# Fitting a nanobody to a Vibrio barstar family protein

This site on a barstar family protein from Vibrio posed a mixed chemical problem: a loop placed greasy side chains beside a glutamate, so a binder had to cover the former without leaving the charge unpartnered. All structures and binding effects described here were computed, not measured.

Target sequence: MRIDLIMIENENQLHELMANCFGFPDFYGKNWDAFWDCLCDPGLRNSDLPQVIEFVGSSHLKSTLPESFESLKGCFDGLSREFPNIGTRVDWN

Starting nanobody, numbered sequentially along the chain: QLQLVESGGGLVQAGGSMRLSCAASRNSDILIMGWHRQAPGKQRELVAKISDEGTYYADSVKGRFTISRDNTKNTVYLQMNSLKVEDTAVYYCAALLSYDFLVYWGQGTQVTVSS

Here is the predicted structure of the unmutated complex.
Amino acid sequence: MRIDLIMIENENQLHELMANCFGFPDFYGKNWDAFWDCLCDPGLRNSDLPQVIEFVGSSHLKSTLPESFESLKGCFDGLSREFPNIGTRVDWN
Amino acid sequence: QLQLVESGGGLVQAGGSMRLSCAASRNSDILIMGWHRQAPGKQRELVAKISDEGTYYADSVKGRFTISRDNTKNTVYLQMNSLKVEDTAVYYCAALLSYDFLVYWGQGTQVTVSS
């Protein structure tokens, strides 16, 4: 799955993009605790996580929204560490 | 679905000016429109974008390029002044949609700046 971050201006848009890409429910709270819960619980997603996620425009997001970038990356790094059997690889380009 | 049509590219001498246009097939779902460019052997880079939040310009084009939007025609413009040889690239129109927050791309227009 290729996810383009180059046009994102704020954290709300980033959460909306994530909810659309991963099939989060309509009641998604648009915060990083909610993101983690939806990421880790298949019952909260309308979609399975893909085997490979490629984030495109990561350096632009890091430059313009550094705290949001670190939170997003931290959630996927935590997923790999705490749930290695999920097997999702994330590329930051 | 959404289609973006660029126009206005071509050949220009250094120090000259050129105006790019991008027409969108519809307007109700567009949050952000912008211009990106890709020079030979380089990665595609953001040049300028416009939204209700304002405008953004890459440092390399500030003071020389101006983005503007005609909401009545779903068209965004890039006015390029004081053009340099290093501005030579394929210029792509892009739009971010409110319904999915995905980026949609035009097919690109060549801008060539000769010395």

Initially, binder Ile32, Ala94, Leu96 and Val103 surrounded target Met7, and binder Ser51 hydrogen-bonded to target Glu9. In CDR3, Phe101 lay against the target helix bearing Gln13, Glu16 and Leu17. Each mutant was compared with the working design, the best so far.

## 1. Gly34Arg, Ala94Gly

This pair was expected to reduce affinity, and no reliable binding pose emerged. CDR3 Ala94 had rested against target Met7, which CDR1 Gly34 only grazed. Removing a methyl group while adding a bulky cation probably suited that nonpolar side chain poorly.

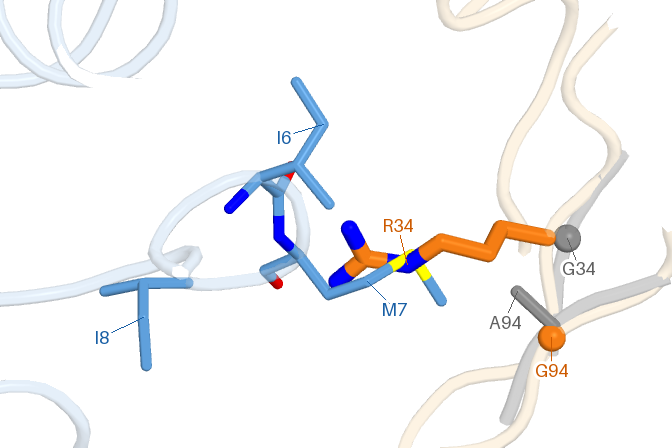
Gly34Arg and Ala94Gly overlaid on the earlier pose, with old side chains gray, new ones orange and target Ile6, Met7 and Ile8 blue. In every panel, a dashed line is a polar contact in that particular model; the text follows the consensus of the predictions, so the two can differ.

## 2. Ile32Val, Ser51Ala, Leu96Phe, Phe101Tyr

Reduced affinity was predicted for this mutant, whose placement was uncertain. Alanine could not keep the CDR2 serine's hydrogen bond to target Glu9, but the simultaneous changes around Met7 and the helix obscured the cause.

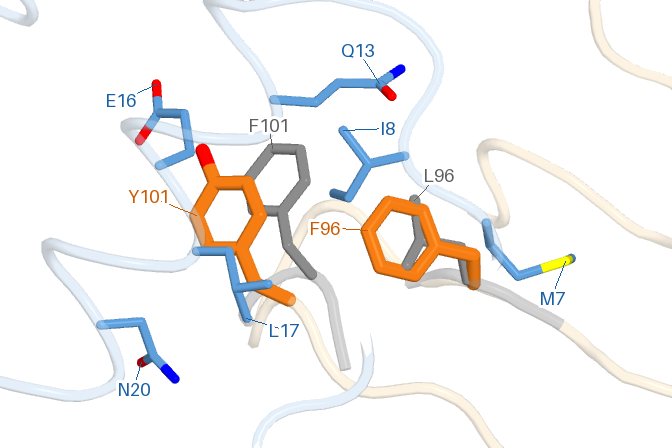
Phe101Tyr and Leu96Phe overlaid on the earlier pose near target Met7, Gln13, Glu16 and Leu17.

## 3. Ile32Ser, Leu96His

These replacements were expected to reduce affinity. CDR1 Ile32 and CDR3 Leu96 had both covered target Met7. Making them polar plausibly weakened that hydrophobic enclosure, although no dependable pose showed how.

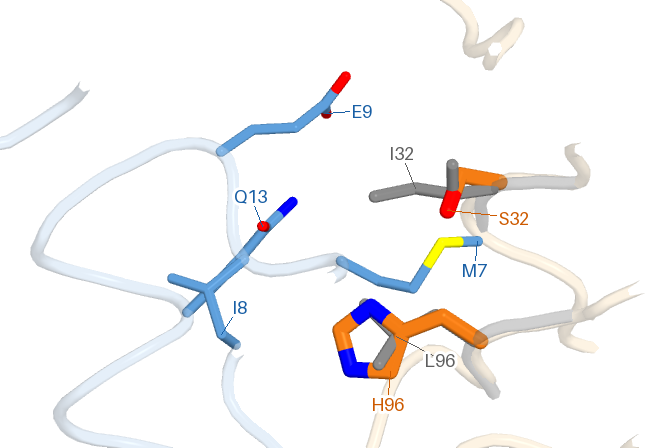
Leu96His and Ile32Ser overlaid on the earlier pose near target Met7 and Glu9.

## 4. Ile32Ser, Leu96Arg

Predicted affinity was again reduced, with no settled pose. Arginine can pair with glutamate, but any attraction to target Glu9 apparently failed to repay the loss of hydrocarbon against Met7.

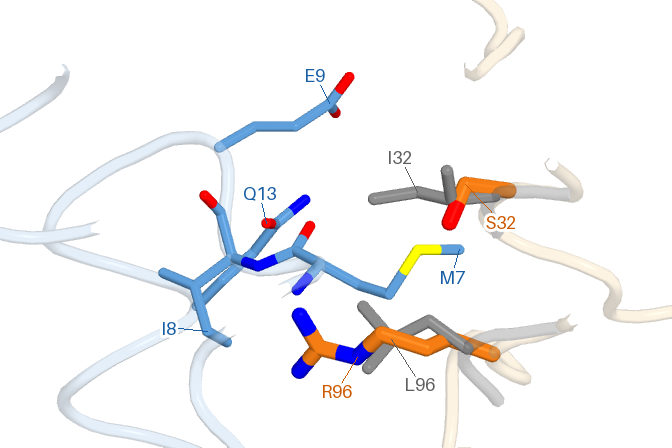
Leu96Arg and Ile32Ser overlaid on the earlier pose near target Met7 and Glu9.

## 5. Leu31Phe, Asp100Ser

This mutant was expected to have reduced affinity and could not be placed reliably. CDR1 Leu31 had only brushed target Gln13, and CDR3 Asp100 had bonded to target Asn20 through its backbone, which serine also has. These contacts left the result unexplained.

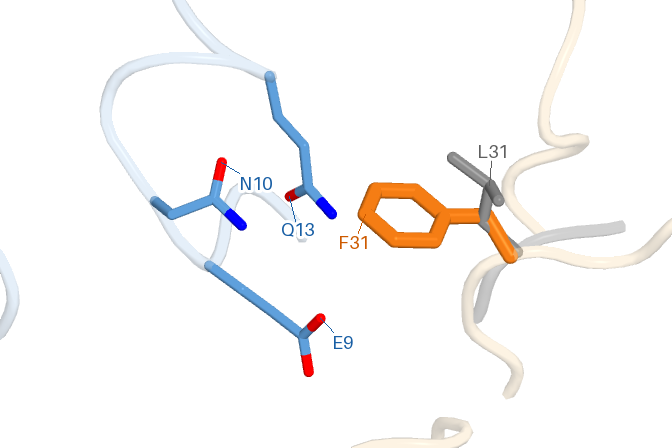
Leu31Phe overlaid on the earlier pose near target Glu9, Asn10 and Gln13.

## 6. Lys49Arg, Glu53Asn, Leu96Met, Phe101Gly

Together these were predicted to reduce affinity, leaving the pose unresolved. Glycine removed the ring that had covered the target helix and may have loosened CDR3. The CDR2 replacements near target Glu9, or the more flexible methionine beside target Met7, could also have contributed.

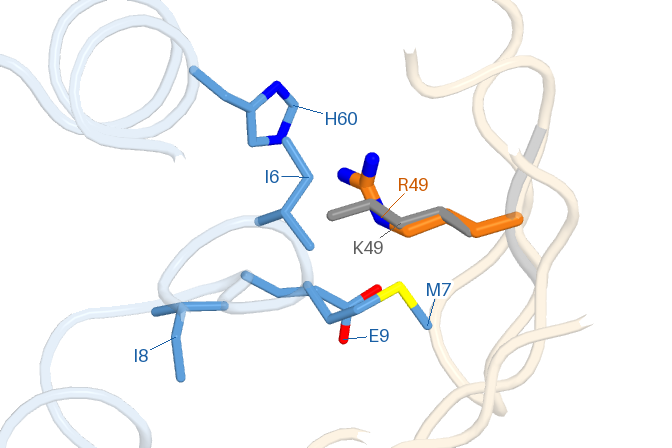
Lys49Arg overlaid on the earlier pose near target Met7, Glu9 and His60.

## 7. Ile32Tyr, Glu53Asp, Leu96Ala, Leu102Arg

A reduction in affinity was expected, and no trustworthy pose was found. Enlarging binder residue 32 while shrinking residue 96 may have distorted the fit around target Met7. Binder Glu53 had contacted Glu9 and Leu102 had skimmed the target helix, so blame could not be assigned.

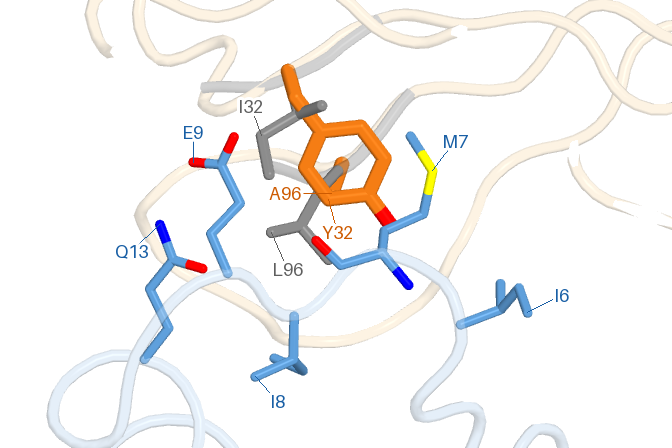
Ile32Tyr and Leu96Ala overlaid on the earlier pose near target Met7, Ile8 and Glu9.

## 8. Ile32Val, Ser51Thr

This conservative pair was expected to reduce affinity. Binder Ile32 had touched target Met7 and Glu9, and Ser51 had bonded to Glu9. Threonine retained a hydroxyl, but its branching might have misdirected it; the pose was too uncertain to tell.

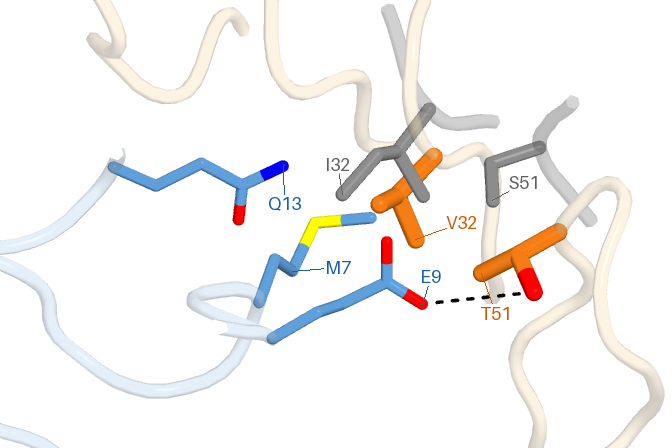
Ile32Val and Ser51Thr beside target Met7, Glu9 and Gln13.

## 9. Ile32Leu, Gly34Ser, Ala94Gln, Phe101Trp

The prediction was reduced affinity, without a clear pose, so the starting nanobody remained the working design. Serine and glutamine added polar bulk near target Met7, leucine shifted a branch there, and tryptophan enlarged the helix-facing ring. Either region might have fitted poorly.

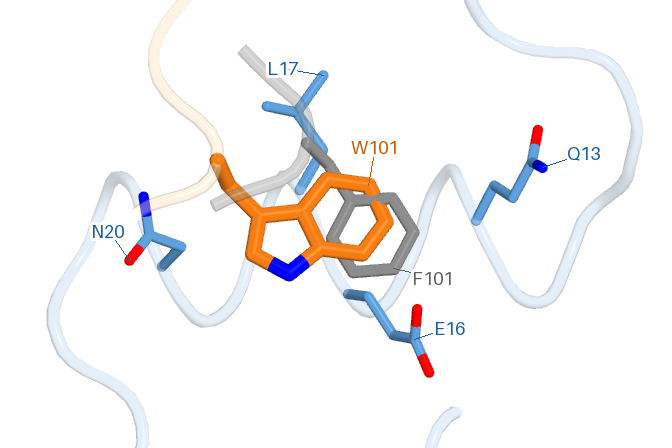
Phe101Trp beside target Gln13, Glu16, Leu17 and Asn20.

## 10. Ser51Asn, Phe101Tyr

This pair was expected to enhance affinity, and the mutant became the working design. Binder Asn51 kept the hydrogen bond to target Glu9, while Tyr101 kept the ring against Gln13, Glu16 and Leu17. Elsewhere, binder Lys49 gained a salt bridge to Glu9, and framework Trp105 gained a hydrogen bond to target Asp4 and contact with Ile6. The longer amide, the added hydroxyl or both may have seated the nanobody better.

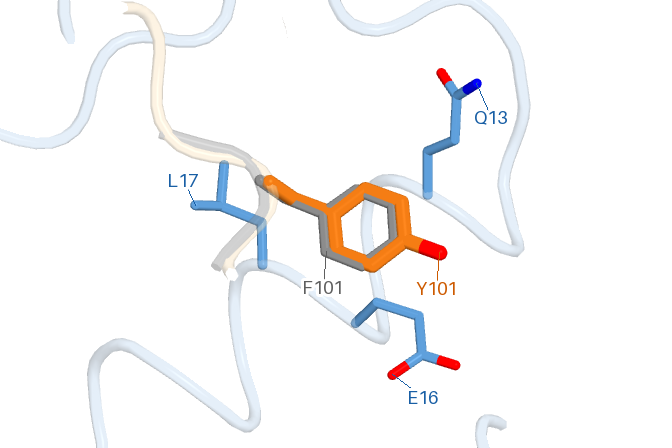
Phe101Tyr beside target Gln13, Glu16 and Leu17.

## 11. Leu96Ile, Asp100Glu

These CDR3 replacements were expected to reduce affinity greatly, and the pose became unreliable. Moving the branch of Leu96 may have spoiled its fit against target Met7. Alternatively, lengthening Asp100 may have disturbed the backbone that bonded to target Asn20.

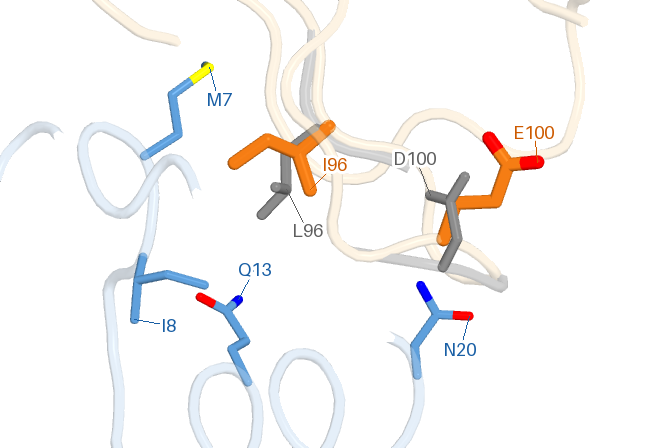
Leu96Ile and Asp100Glu overlaid on the earlier pose near target Met7 and Asn20.

## 12. Asp29Asn, Ile32Val, Asn51Ser, Asp100Thr

Sharply reduced affinity was predicted, with no credible pose. Binder Asp29 had lacked steady contact, whereas Ile32 had touched target Met7 and Glu9. Restoring the shorter serine opposite Glu9, or branching the residue whose backbone held target Asn20, might have been costly, but neither was isolated.

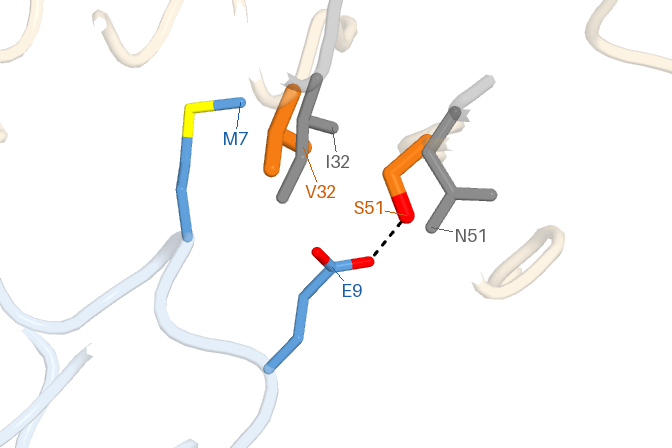
Ile32Val and Asn51Ser beside target Met7 and Glu9.

## 13. Ile32Val, Val103Thr

Enhanced affinity was expected, and both replacements were carried forward. Binder Val32 still touched target Met7 and Glu9, and Thr103 still lay against Asp4 and Met7. Threonine's valine-like shape and hydroxyl may have suited that partly polar edge, although no new hydrogen bond appeared. Ile32Val had featured in earlier losses, so its value evidently could not be read from those mixtures.

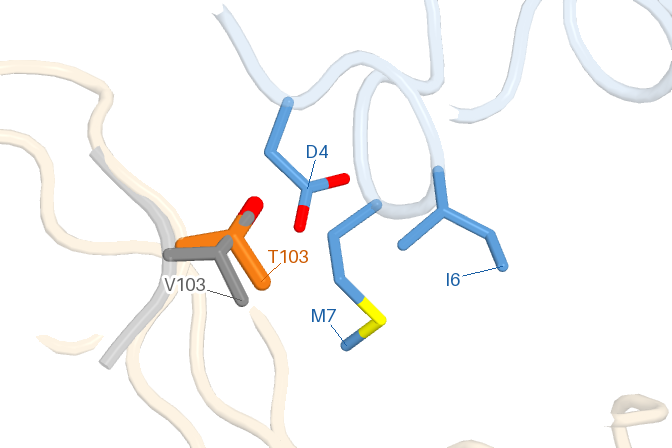
Val103Thr beside target Asp4, Ile6 and Met7.

## 14. Ser28Val, Asp29Asn, Ala94Val, Tyr99Ser

This set was predicted to enhance affinity, and all of it entered the working design. Among these positions, only 94 steadily touched the target, meeting Met7 before and after. Valine plausibly filled that space better without adding polarity, though the other replacements could have influenced loop shape.

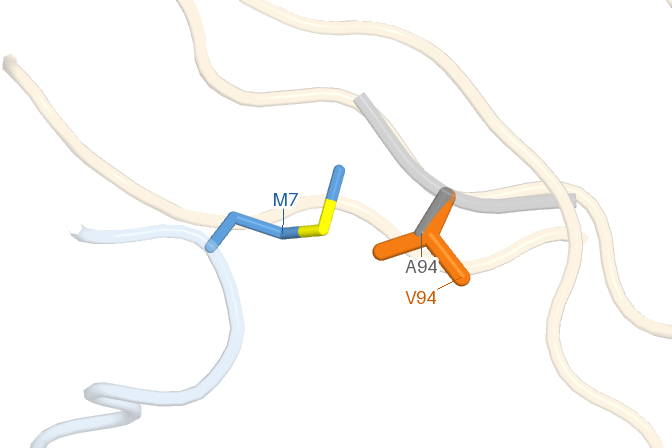
Ala94Val beside target Met7.

## 15. Val32Thr, Asn51Ser, Val94Ala, Asp100Thr

A large reduction in affinity was expected. Binder Thr32 added a hydrogen bond to target Glu9, Ser51 kept one, and the contacts with Met7 and Asn20 persisted. However, binder Glu53 now sat close to the like charge of Glu9, and alanine offered Met7 less surface. Repulsion and looser packing may have outweighed the added bond.

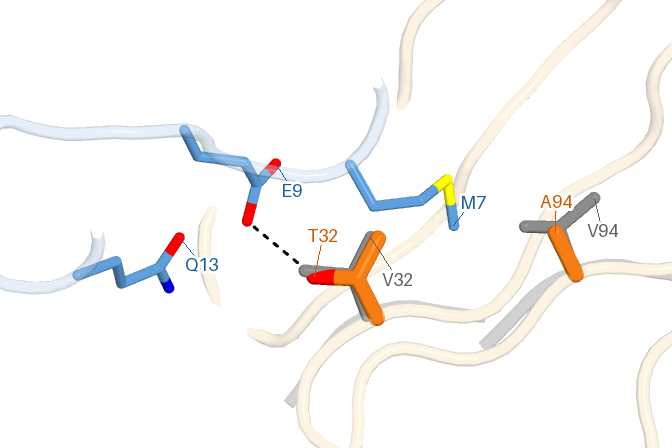
Val32Thr and Val94Ala beside target Met7, Glu9 and Gln13.

## 16. Val32Ile, Tyr101Trp

These enlargements were expected to reduce affinity markedly, and no firm pose remained. Isoleucine had previously fitted against target Met7 and Glu9, so suspicion fell on tryptophan, perhaps too bulky for the helix surface. Mutant 9 agreed, without isolating it either.

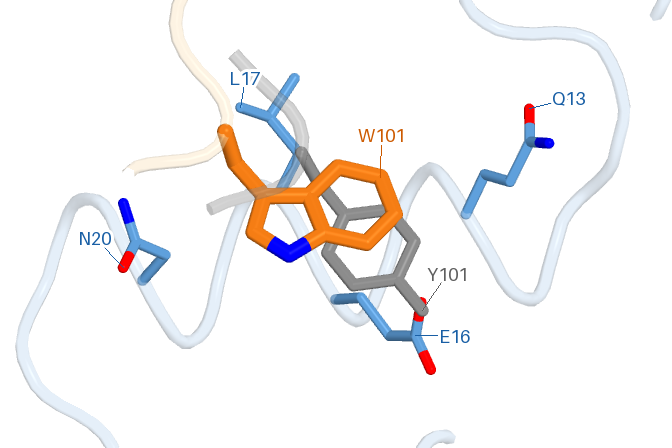
Tyr101Trp beside target Gln13, Glu16, Leu17 and Asn20.

## 17. Lys49Asn, Thr103His

Predicted affinity was steeply reduced, and the binder's placement became uncertain. Neutral asparagine could not preserve the salt bridge from CDR2 Lys49 to target Glu9, while histidine may have crowded target Asp4 and Met7. Neither replacement was kept.

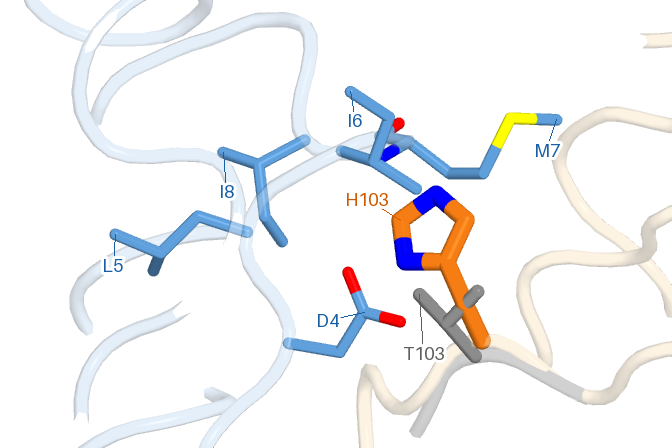
Thr103His overlaid on the earlier pose near target Asp4, Ile6 and Met7.

## The resulting design

Mutant 14 was the best overall, with a confidently modelled interface and an expected affinity far above the start. It carried Ser28Val, Asp29Asn, Ile32Val, Ser51Asn, Ala94Val, Tyr99Ser, Phe101Tyr and Val103Thr.

Final sequence: QLQLVESGGGLVQAGGSMRLSCAASRNVNILVMGWHRQAPGKQRELVAKINDEGTYYADSVKGRFTISRDNTKNTVYLQMNSLKVEDTAVYYCVALLSSDYLTYWGQGTQVTVSS

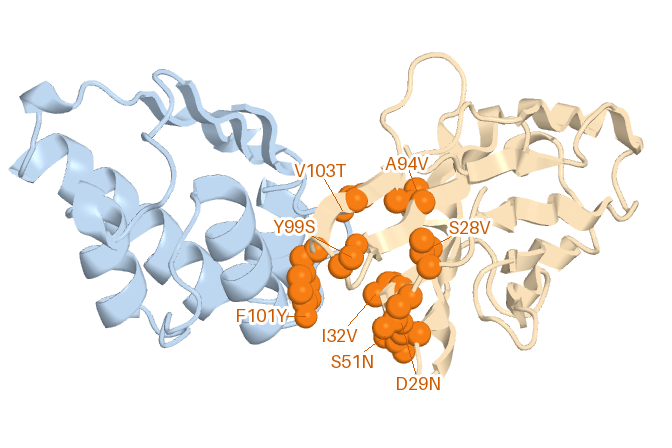
The final complex, with the target pale blue, the binder pale orange and side chains that differ from the start as orange spheres.

The predictions favored a compact, mostly aliphatic enclosure for target Met7, built from binder Val32, Val94 and Leu96, with Thr103 at the edge near target Asp4. For target Glu9, they favored a cation and a neutral hydrogen-bond donor, supplied by Lys49 and Asn51. The target helix was held by the Tyr101 ring and the Asp100 backbone, while framework His36 and Trp105 covered target Ile6, with Trp105 also bonding to Asp4.

Because replacements always came in groups, the cautions remained inferences. The predictions argued against polar or bulky residues at binder positions 32, 34 and 94, glycine or tryptophan at 101, losing the charge at 49, and crowding target Glu9 with another carboxylate. Every mutant that replaced Leu96 or Asp100, however conservatively, was expected to reduce affinity.